Point mutations in a minibinder against a Pseudomonas DjlA domain protein

The target is a co-chaperone DjlA N-terminal domain-containing protein from Pseudomonas.

Target sequence: MPNPADVIAKLHIHFQRGMDEATMRDVSVTDFTPHSISGHCHLREQYRTFRIFDIRHCHDTATGEVVENDNLPAYLDRLYKKTSRYTLDSLLNPDAPVLDILVFIAKADGKMMAPERAVIAAACKAFTHDLRITQEQVDNVLSRTATLSLHSFKVAVGRINKLGDETVKRKLLAASRTIIATQKKVTPGEQEALDYMAQRFAKAE

Starting minibinder sequence: MSEEQEEYYRLFEEYGDLLREFRRLKREGREEEAERVKRRIRRVQRRLERFYARTGDPDPLRHMVDYALE

Here is the predicted structure of the unmutated complex.
Amino acid sequence: MPNPADVIAKLHIHFQRGMDEATMRDVSVTDFTPHSISGHCHLREQYRTFRIFDIRHCHDTATGEVVENDNLPAYLDRLYKKTSRYTLDSLLNPDAPVLDILVFIAKADGKMMAPERAVIAAACKAFTHDLRITQEQVDNVLSRTATLSLHSFKVAVGRINKLGDETVKRKLLAASRTIIATQKKVTPGEQEALDYMAQRFAKAE
Amino acid sequence: MSEEQEEYYRLFEEYGDLLREFRRLKREGREEEAERVKRRIRRVQRRLERFYARTGDPDPLRHMVDYALE
Repeated sequence: MPNPADVIAKLHIHFQRGMDEATMRDVSVTDFTPHSISGHCHLREQYRTFRIFDIRHCHDTATGEVVENDNLPAYLDRLYKKTSRYTLDSLLNPDAPVLDILVFIAKADGKMMAPERAVIAAACKAFTHDLRITQEQVDNVLSRTATLSLHSFKVAVGRINKLGDETVKRKLLAASRTIIATQKKVTPGEQEALDYMAQRFAKAE
Repeated sequence: MSEEQEEYYRLFEEYGDLLREFRRLKREGREEEAERVKRRIRRVQRRLERFYARTGDPDPLRHMVDYALE
């Protein structure tokens, strides 16, 4: 079963490949491309991908709105942008890589444990102002997030500094300090990372 | 953004600031002042519970902060 917070839309579709018999499916959509939709198919209780070309009829089961095939990707994109998943995904933006920096700070003390993941989840909520973000959503993203090298961390901090957004800088320092403060011992690596970030953000660029 | 979301951010930031102050006071041997800060941390914890109660989630930071305060 998909995490409800990751569902973009619940659709009823009439699906027909070539000359096969048409079938009706209820799909909790979690992913889409310009040419396909994917999600949990309730007929088979499994993840399925459906080519939009093969969809003969589509409506949103929550609203009753009929969605034409050529408009389906735009429709889903509009709904996606209203989800907490979208706001969480914004922290992965390579031009403002907030989550990567937080992960680096959290893992500077070694392996990231449940307490560190909890602090990161709280920081994500605070950073985005989206309290709908769940621990499960954050854990899922973190399971796919590789820890930056020290060099890549410094590049990431530079990207944040280049944006010139003092609110983002302040939030990022606060979140990093909170991550470090929750540990019984502060390691030299954690303190060095925090110091680098604070010094970099203090310089004019 | 709503006033409620701004309050959550302020509480999250205050939480971290108070933890840093608590650790400093403990290092300096200022136990009575550290206890006052600990009580302020408890107040922040109670205020944060309102936000987490709406989602049905417990305060994800509670155990970690309690551990740090030992």

All structures and binding outcomes described here are computed predictions rather than measurements.

The first mutant, F12Y, scores below the starting binder, which remains the parent sequence. The mutation adds a hydroxyl to an aromatic ring in the binder's first helix. Neither sequence settles into a reliable position on the target, so contacts cannot explain the difference.

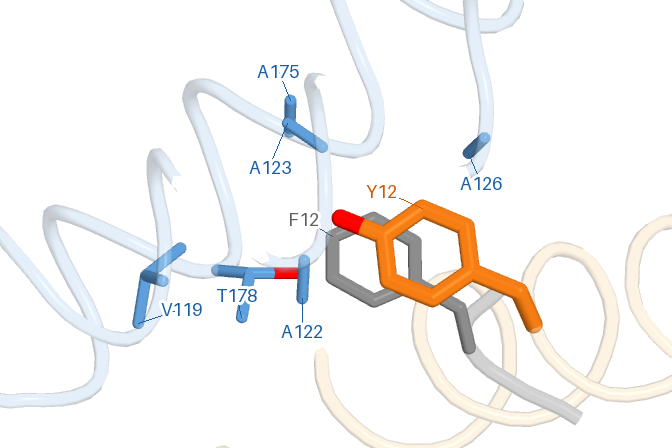
F12Y near target V119, A122 and A126, with the old side chain in gray, the new one in orange and target residues in blue. In every panel, a dashed line is a polar contact in that particular model; some don't hold up in repeat predictions, and the text doesn't count them.

Y67E is predicted to be deleterious and is dropped. It replaces an aromatic side chain with a negative charge in the binder's C-terminal loop, but the docking is too uncertain to say which change matters.

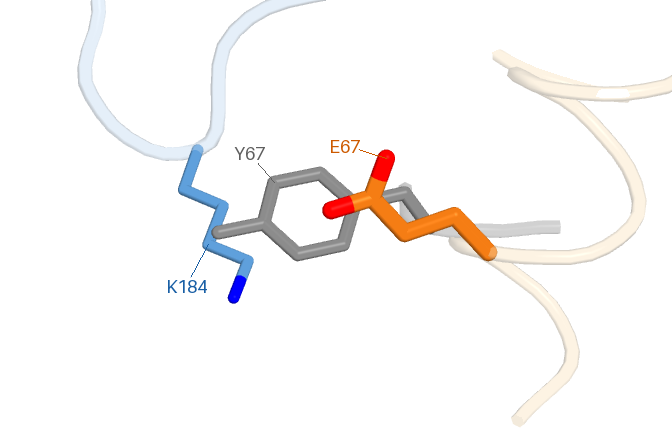
Y67E with target K184.

M64A, in the third helix, is predicted to be neutral. Trimming methionine to a methyl group leaves the binding mode unresolved, and the parent keeps M64.

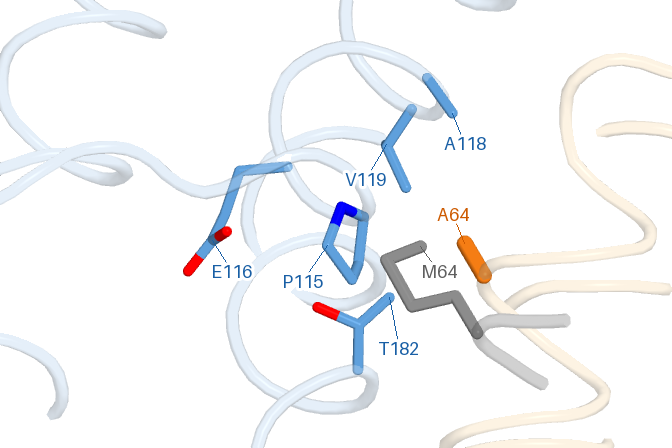
M64A with target P115, A118, V119 and T182.

With P60F, the modelled interaction gets weaker. A bulky ring replaces proline near the start of the third helix, again without a dependable complex to interpret, and the mutation is discarded.

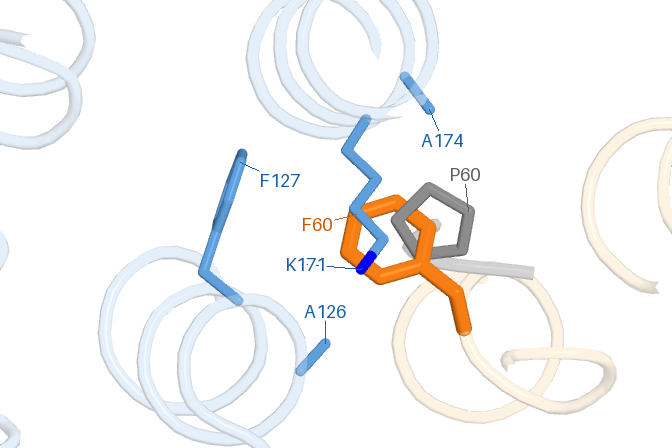
P60F near target A126, F127, K171 and A174, with the old binder laid onto the new pose.

T55V scores above the starting binder and becomes the parent sequence. The mutation exchanges a hydroxyl for a methyl in the second helix, and the binder now takes up a defined position. V55 only grazes target L131 and R132, which hardly explains the gain. A more hydrophobic residue here may instead steady the binder's own fold.

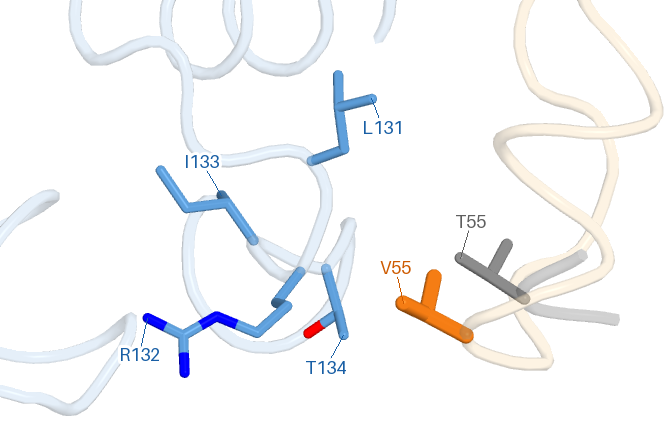
T55V with target L131, R132, I133 and T134.

Y9F leaves predicted affinity about the same. In the first helix, Y9 lies against target R170 and K171 and hydrogen bonds to R170. Phenylalanine keeps the packing without that bond, while binder R23 picks up contact with target K184. The hydroxyl appears dispensable at this stage, but with no clear gain the parent retains Y9.

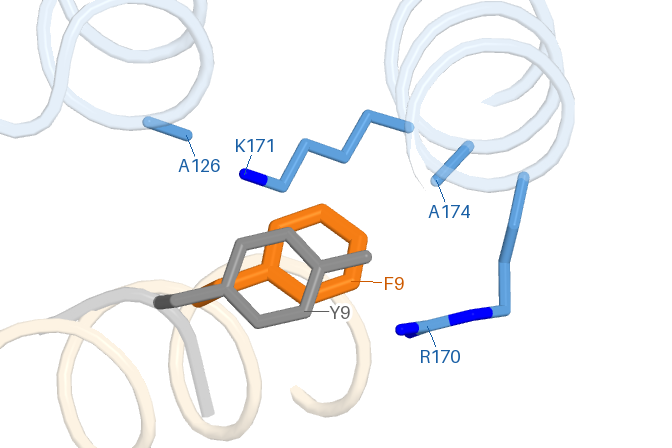
Y9F with target A126, R170, K171 and A174.

The mutant Q5E+D57N+M64K scores far below the parent and is rejected. In the parent, binder Q5 rests on target H129, loop residue D57 lightly contacts target K125, I133 and T134, and M64 packs against target P115 and T182. The mutant has no reliable placement. Removing a negative charge near a lysine could be costly, as could putting a charge into a packing site, but the mutations cannot be judged separately.

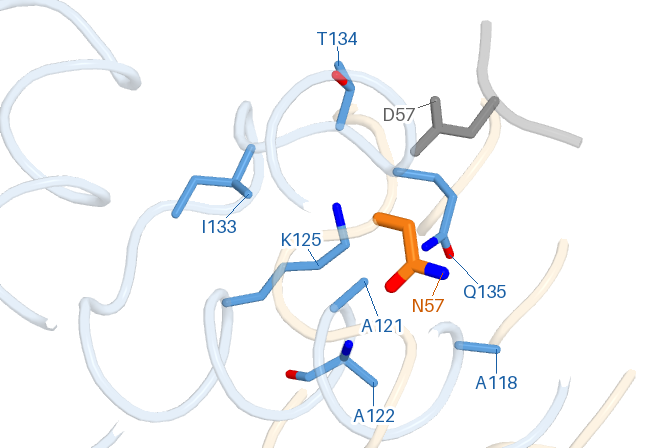
D57N near target K125, I133, T134 and Q135, with the mutant laid onto the earlier design's pose.

For Y8F+P60S+A68P, predicted affinity is higher, and all three mutations are carried forward. Binder Y8 packs against target K125, A126 and L131, whereas F8 sits against A122, K125 and L131, a largely nonpolar surface when the lysine's aliphatic stem is included. P60 only brushes target A118 and Q135, while S60 hydrogen bonds to K125. Neither alanine nor proline at binder position 68 makes a persistent contact.

Elsewhere, binder L19, H63 and M64 gain packing on target T182, A114 and A118, respectively, while M64 leaves T182 and binder F12 leaves target A175. The binder seems to reseat itself, and no single mutation can take the credit.

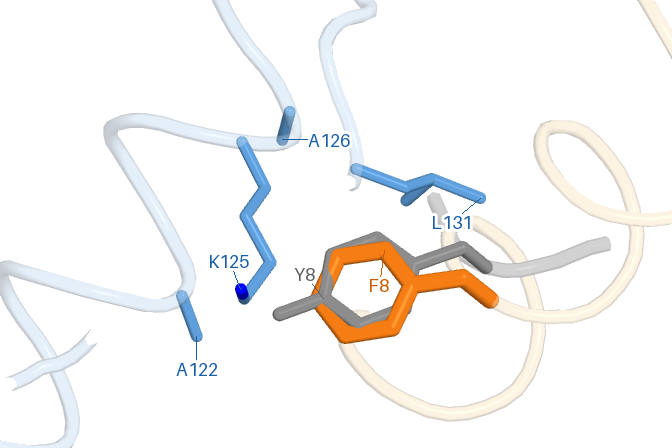
Y8F with target A122, K125, A126 and L131.

D57P is predicted to be strongly deleterious and is not kept. In this parent, binder D57 forms a salt bridge with target K125 and packs against T134. With proline, the binding mode is no longer well defined. Proline removes the charge and also restricts the loop backbone, so either could be responsible. The earlier mutant containing D57N also lacked this charge, which is consistent with a role for the salt bridge.

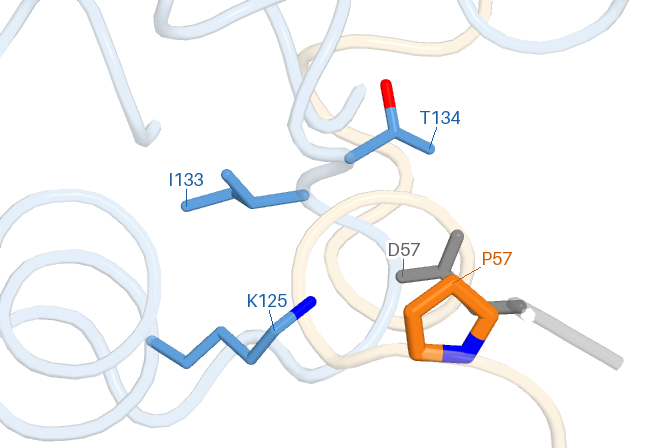
D57P near target K125, I133 and T134, with the mutant laid onto the earlier design's pose.

E4K lowers predicted affinity, so E4 stays. Both side chains, at the beginning of the first helix, make only glancing contact with target L131. The changes lie farther away: binder D57 loses its salt bridge to target K125, binder Y52 loses its packing on that lysine, and binder R23 loses its hydrogen bond to the backbone of target T182. New packing of binder F12 on target A175 and binder H63 on target A118 apparently does not compensate. The charge reversal may shift the whole binder, though the local contacts do not show how.

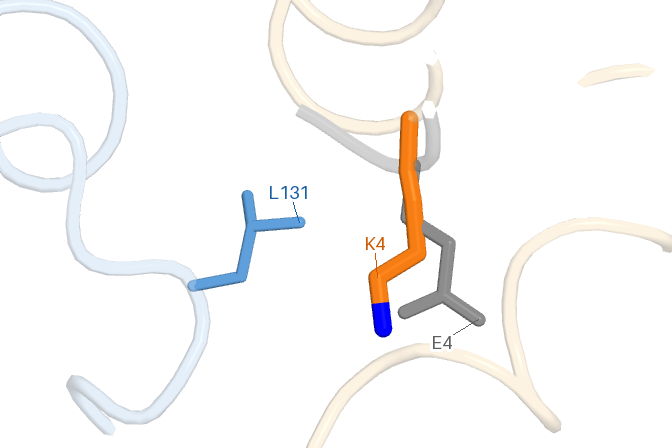
E4K with target L131.

F8V scores far below the parent sequence and is discarded. The binder's F8 ring spans target A122, K125 and L131, and with valine the docking becomes uncertain. Since both tyrosine and phenylalanine support a defined complex, the site probably needs the reach and broad face of an aromatic ring. Hydrophobicity alone seems insufficient.

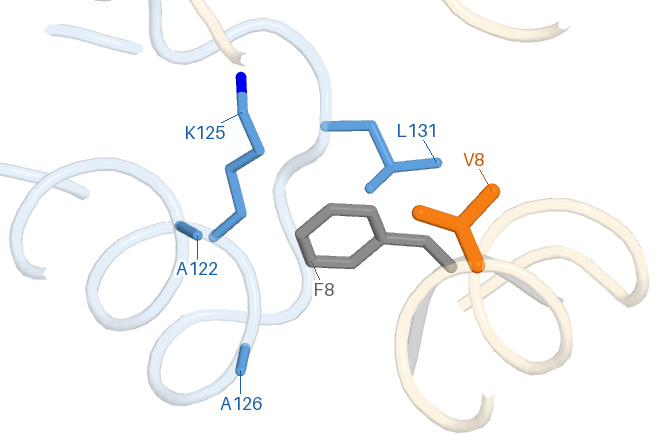
F8V near target A122, K125, A126 and L131, with the mutant laid onto the earlier design's pose.

With M1E+E4L+S60L, the modelled interaction gets weaker, and the parent is unchanged. Binder L4 packs against target L131 more fully than glutamate does, but E1 gives up the contact that M1 makes with target H129. L60 trades the serine's hydrogen bond to target K125 for faint contacts with A118, A122, K125 and Q135. Binder R23 again loses its bond to the target T182 backbone. These losses may outweigh the added packing, although the share of each mutation is unknown.

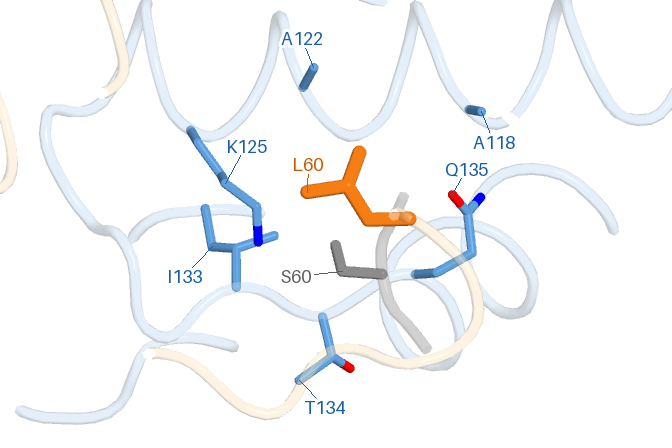
S60L with target A118, A122, K125 and Q135.

R23M is predicted to be strongly deleterious and is rejected. From the first helix, binder R23 packs against target A181 and hydrogen bonds to the backbone of A181, T182 and Q183, where a target helix ends. Carbonyl groups exposed at a helix end are natural partners for a positively charged hydrogen bond donor. Methionine is long but offers neither charge nor donors, which plausibly explains why the mutant has no stable placement.

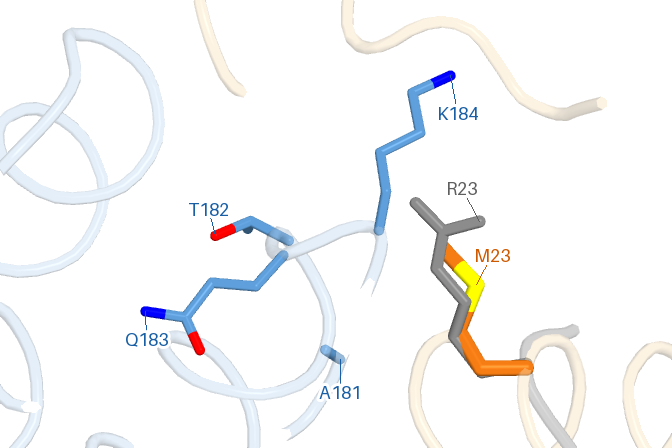
R23M with target A181, T182, Q183 and K184.

Y67T strengthens the modelled interaction and enters the parent sequence. Binder Y67 packs against target P115 and T182 and hydrogen bonds to the T182 backbone. Threonine keeps the packing without the bond. Elsewhere, binder E4 settles on target L131, Y9 moves from target K171 to H129, and D57 gains a hydrogen bond to the backbone of target Q135, while binder M1 and Q5 lose their packing on H129. A compact, uncharged residue may let the binder sit better overall. That would fit the poorer result with glutamate, although Y67E was tested before any defined complex emerged.

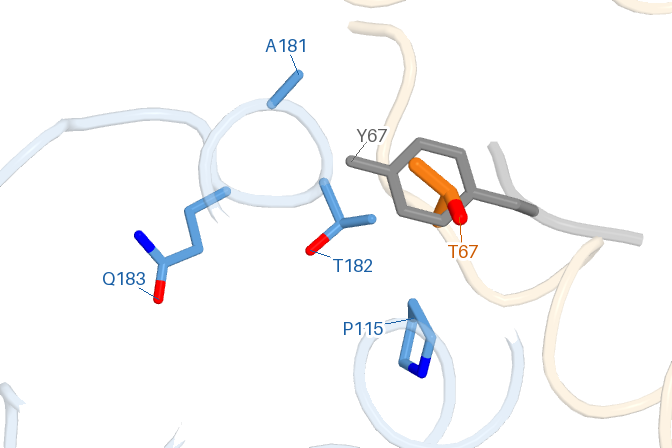
Y67T with target P115, A181, T182 and Q183.

For R23K, predicted affinity is far lower, and arginine is retained. Binder R23 bonds to the backbone of target A181, T182 and Q183 and packs against A181 and Q183, whereas lysine keeps only the bond to Q183. Binder D66 also loses contact with target P115, while binder Q5 regains target H129. Together with R23M, this suggests that neither length nor positive charge is enough. The site seems to need the flat guanidinium group, which can donate to several backbone oxygens at once.

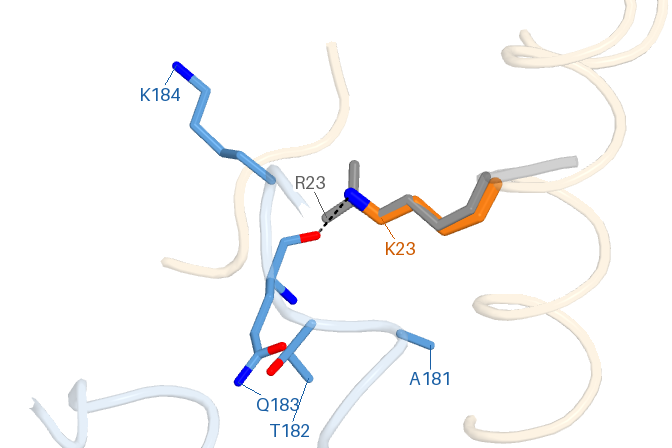
R23K with target A181, T182, Q183 and K184.

H63N is predicted to be beneficial and is carried forward. In the binder's third helix, both histidine and asparagine pack against target A114, A118 and Q135. The hydrogen bond changes partner, from target D139 with histidine to Q135 with asparagine. The smaller amide may fit better beside the two alanines while pairing well with the glutamine.

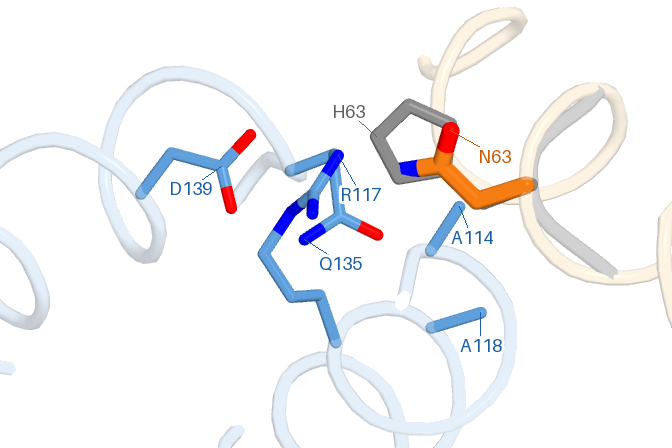
H63N with target A114, R117, A118, Q135 and D139.

F12T scores far below the parent and is not adopted. Binder F12 covers target V119 and A122, and with threonine no trustworthy complex is obtained. A short polar side chain probably leaves this hydrophobic patch unfilled. Tyrosine also scored below phenylalanine in the starting sequence, which tentatively points to a preference for a large, wholly nonpolar ring.

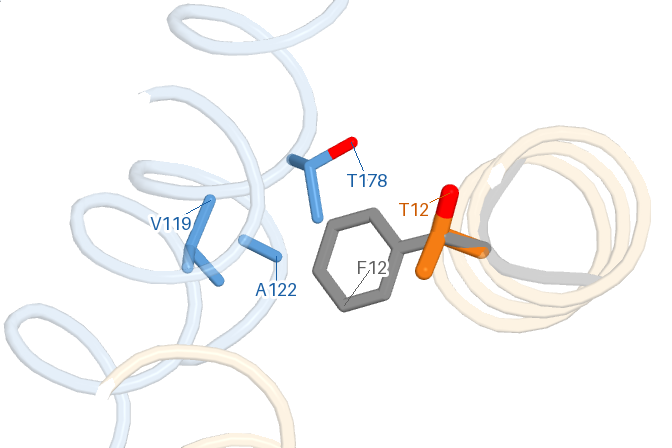
F12T near target V119, A122 and T178, with the mutant laid onto the earlier design's pose.

The best design overall is the parent sequence as it stands after H63N, carrying Y8F+T55V+P60S+H63N+Y67T+A68P. It scores far above the starting binder and has a confidently predicted interface.

Final minibinder sequence: MSEEQEEFYRLFEEYGDLLREFRRLKREGREEEAERVKRRIRRVQRRLERFYARVGDPDSLRNMVDTPLE

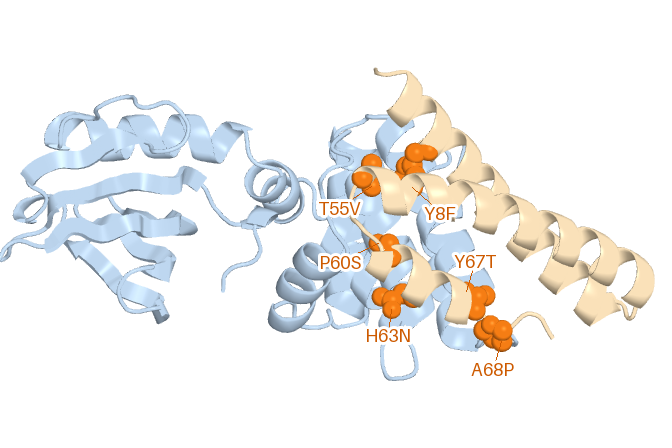
The final complex, with the target in pale blue, the binder in pale orange and the side chains that differ from the start as orange spheres.

The predictions favor a binder that lays aromatic rings on the target's nonpolar helical surface and anchors them with well-placed polar groups. Binder F8 covers target A122, K125 and L131, and F12 covers V119 and A122. Around them, binder E4, Q5 and F51 pack against target L131, and Y9 engages A126 and H129. The clearest polar preferences are for arginine at binder position 23, bonded to the backbone of target A181 to Q183, and aspartate at 57, paired with target K125. Binder E13 also forms a salt bridge with target R170, while binder R20 lies close to the like-charged target R177. Neither position has been varied.

Toward the binder's C-terminus, the predictions favor compact, uncharged polar residues: asparagine at 63 and, less certainly, serine at 60, both hydrogen bonded to target Q135 in the final model, and threonine at 67 against target P115 and T182. Valine at binder position 55 is also favored, though its role is unclear. The changes to avoid, on these predictions, are small side chains at binder positions 8 and 12, methionine or even lysine at 23, proline at 57, lysine at 4 and, more tentatively, bulky hydrophobic residues at 60 and glutamate at 67.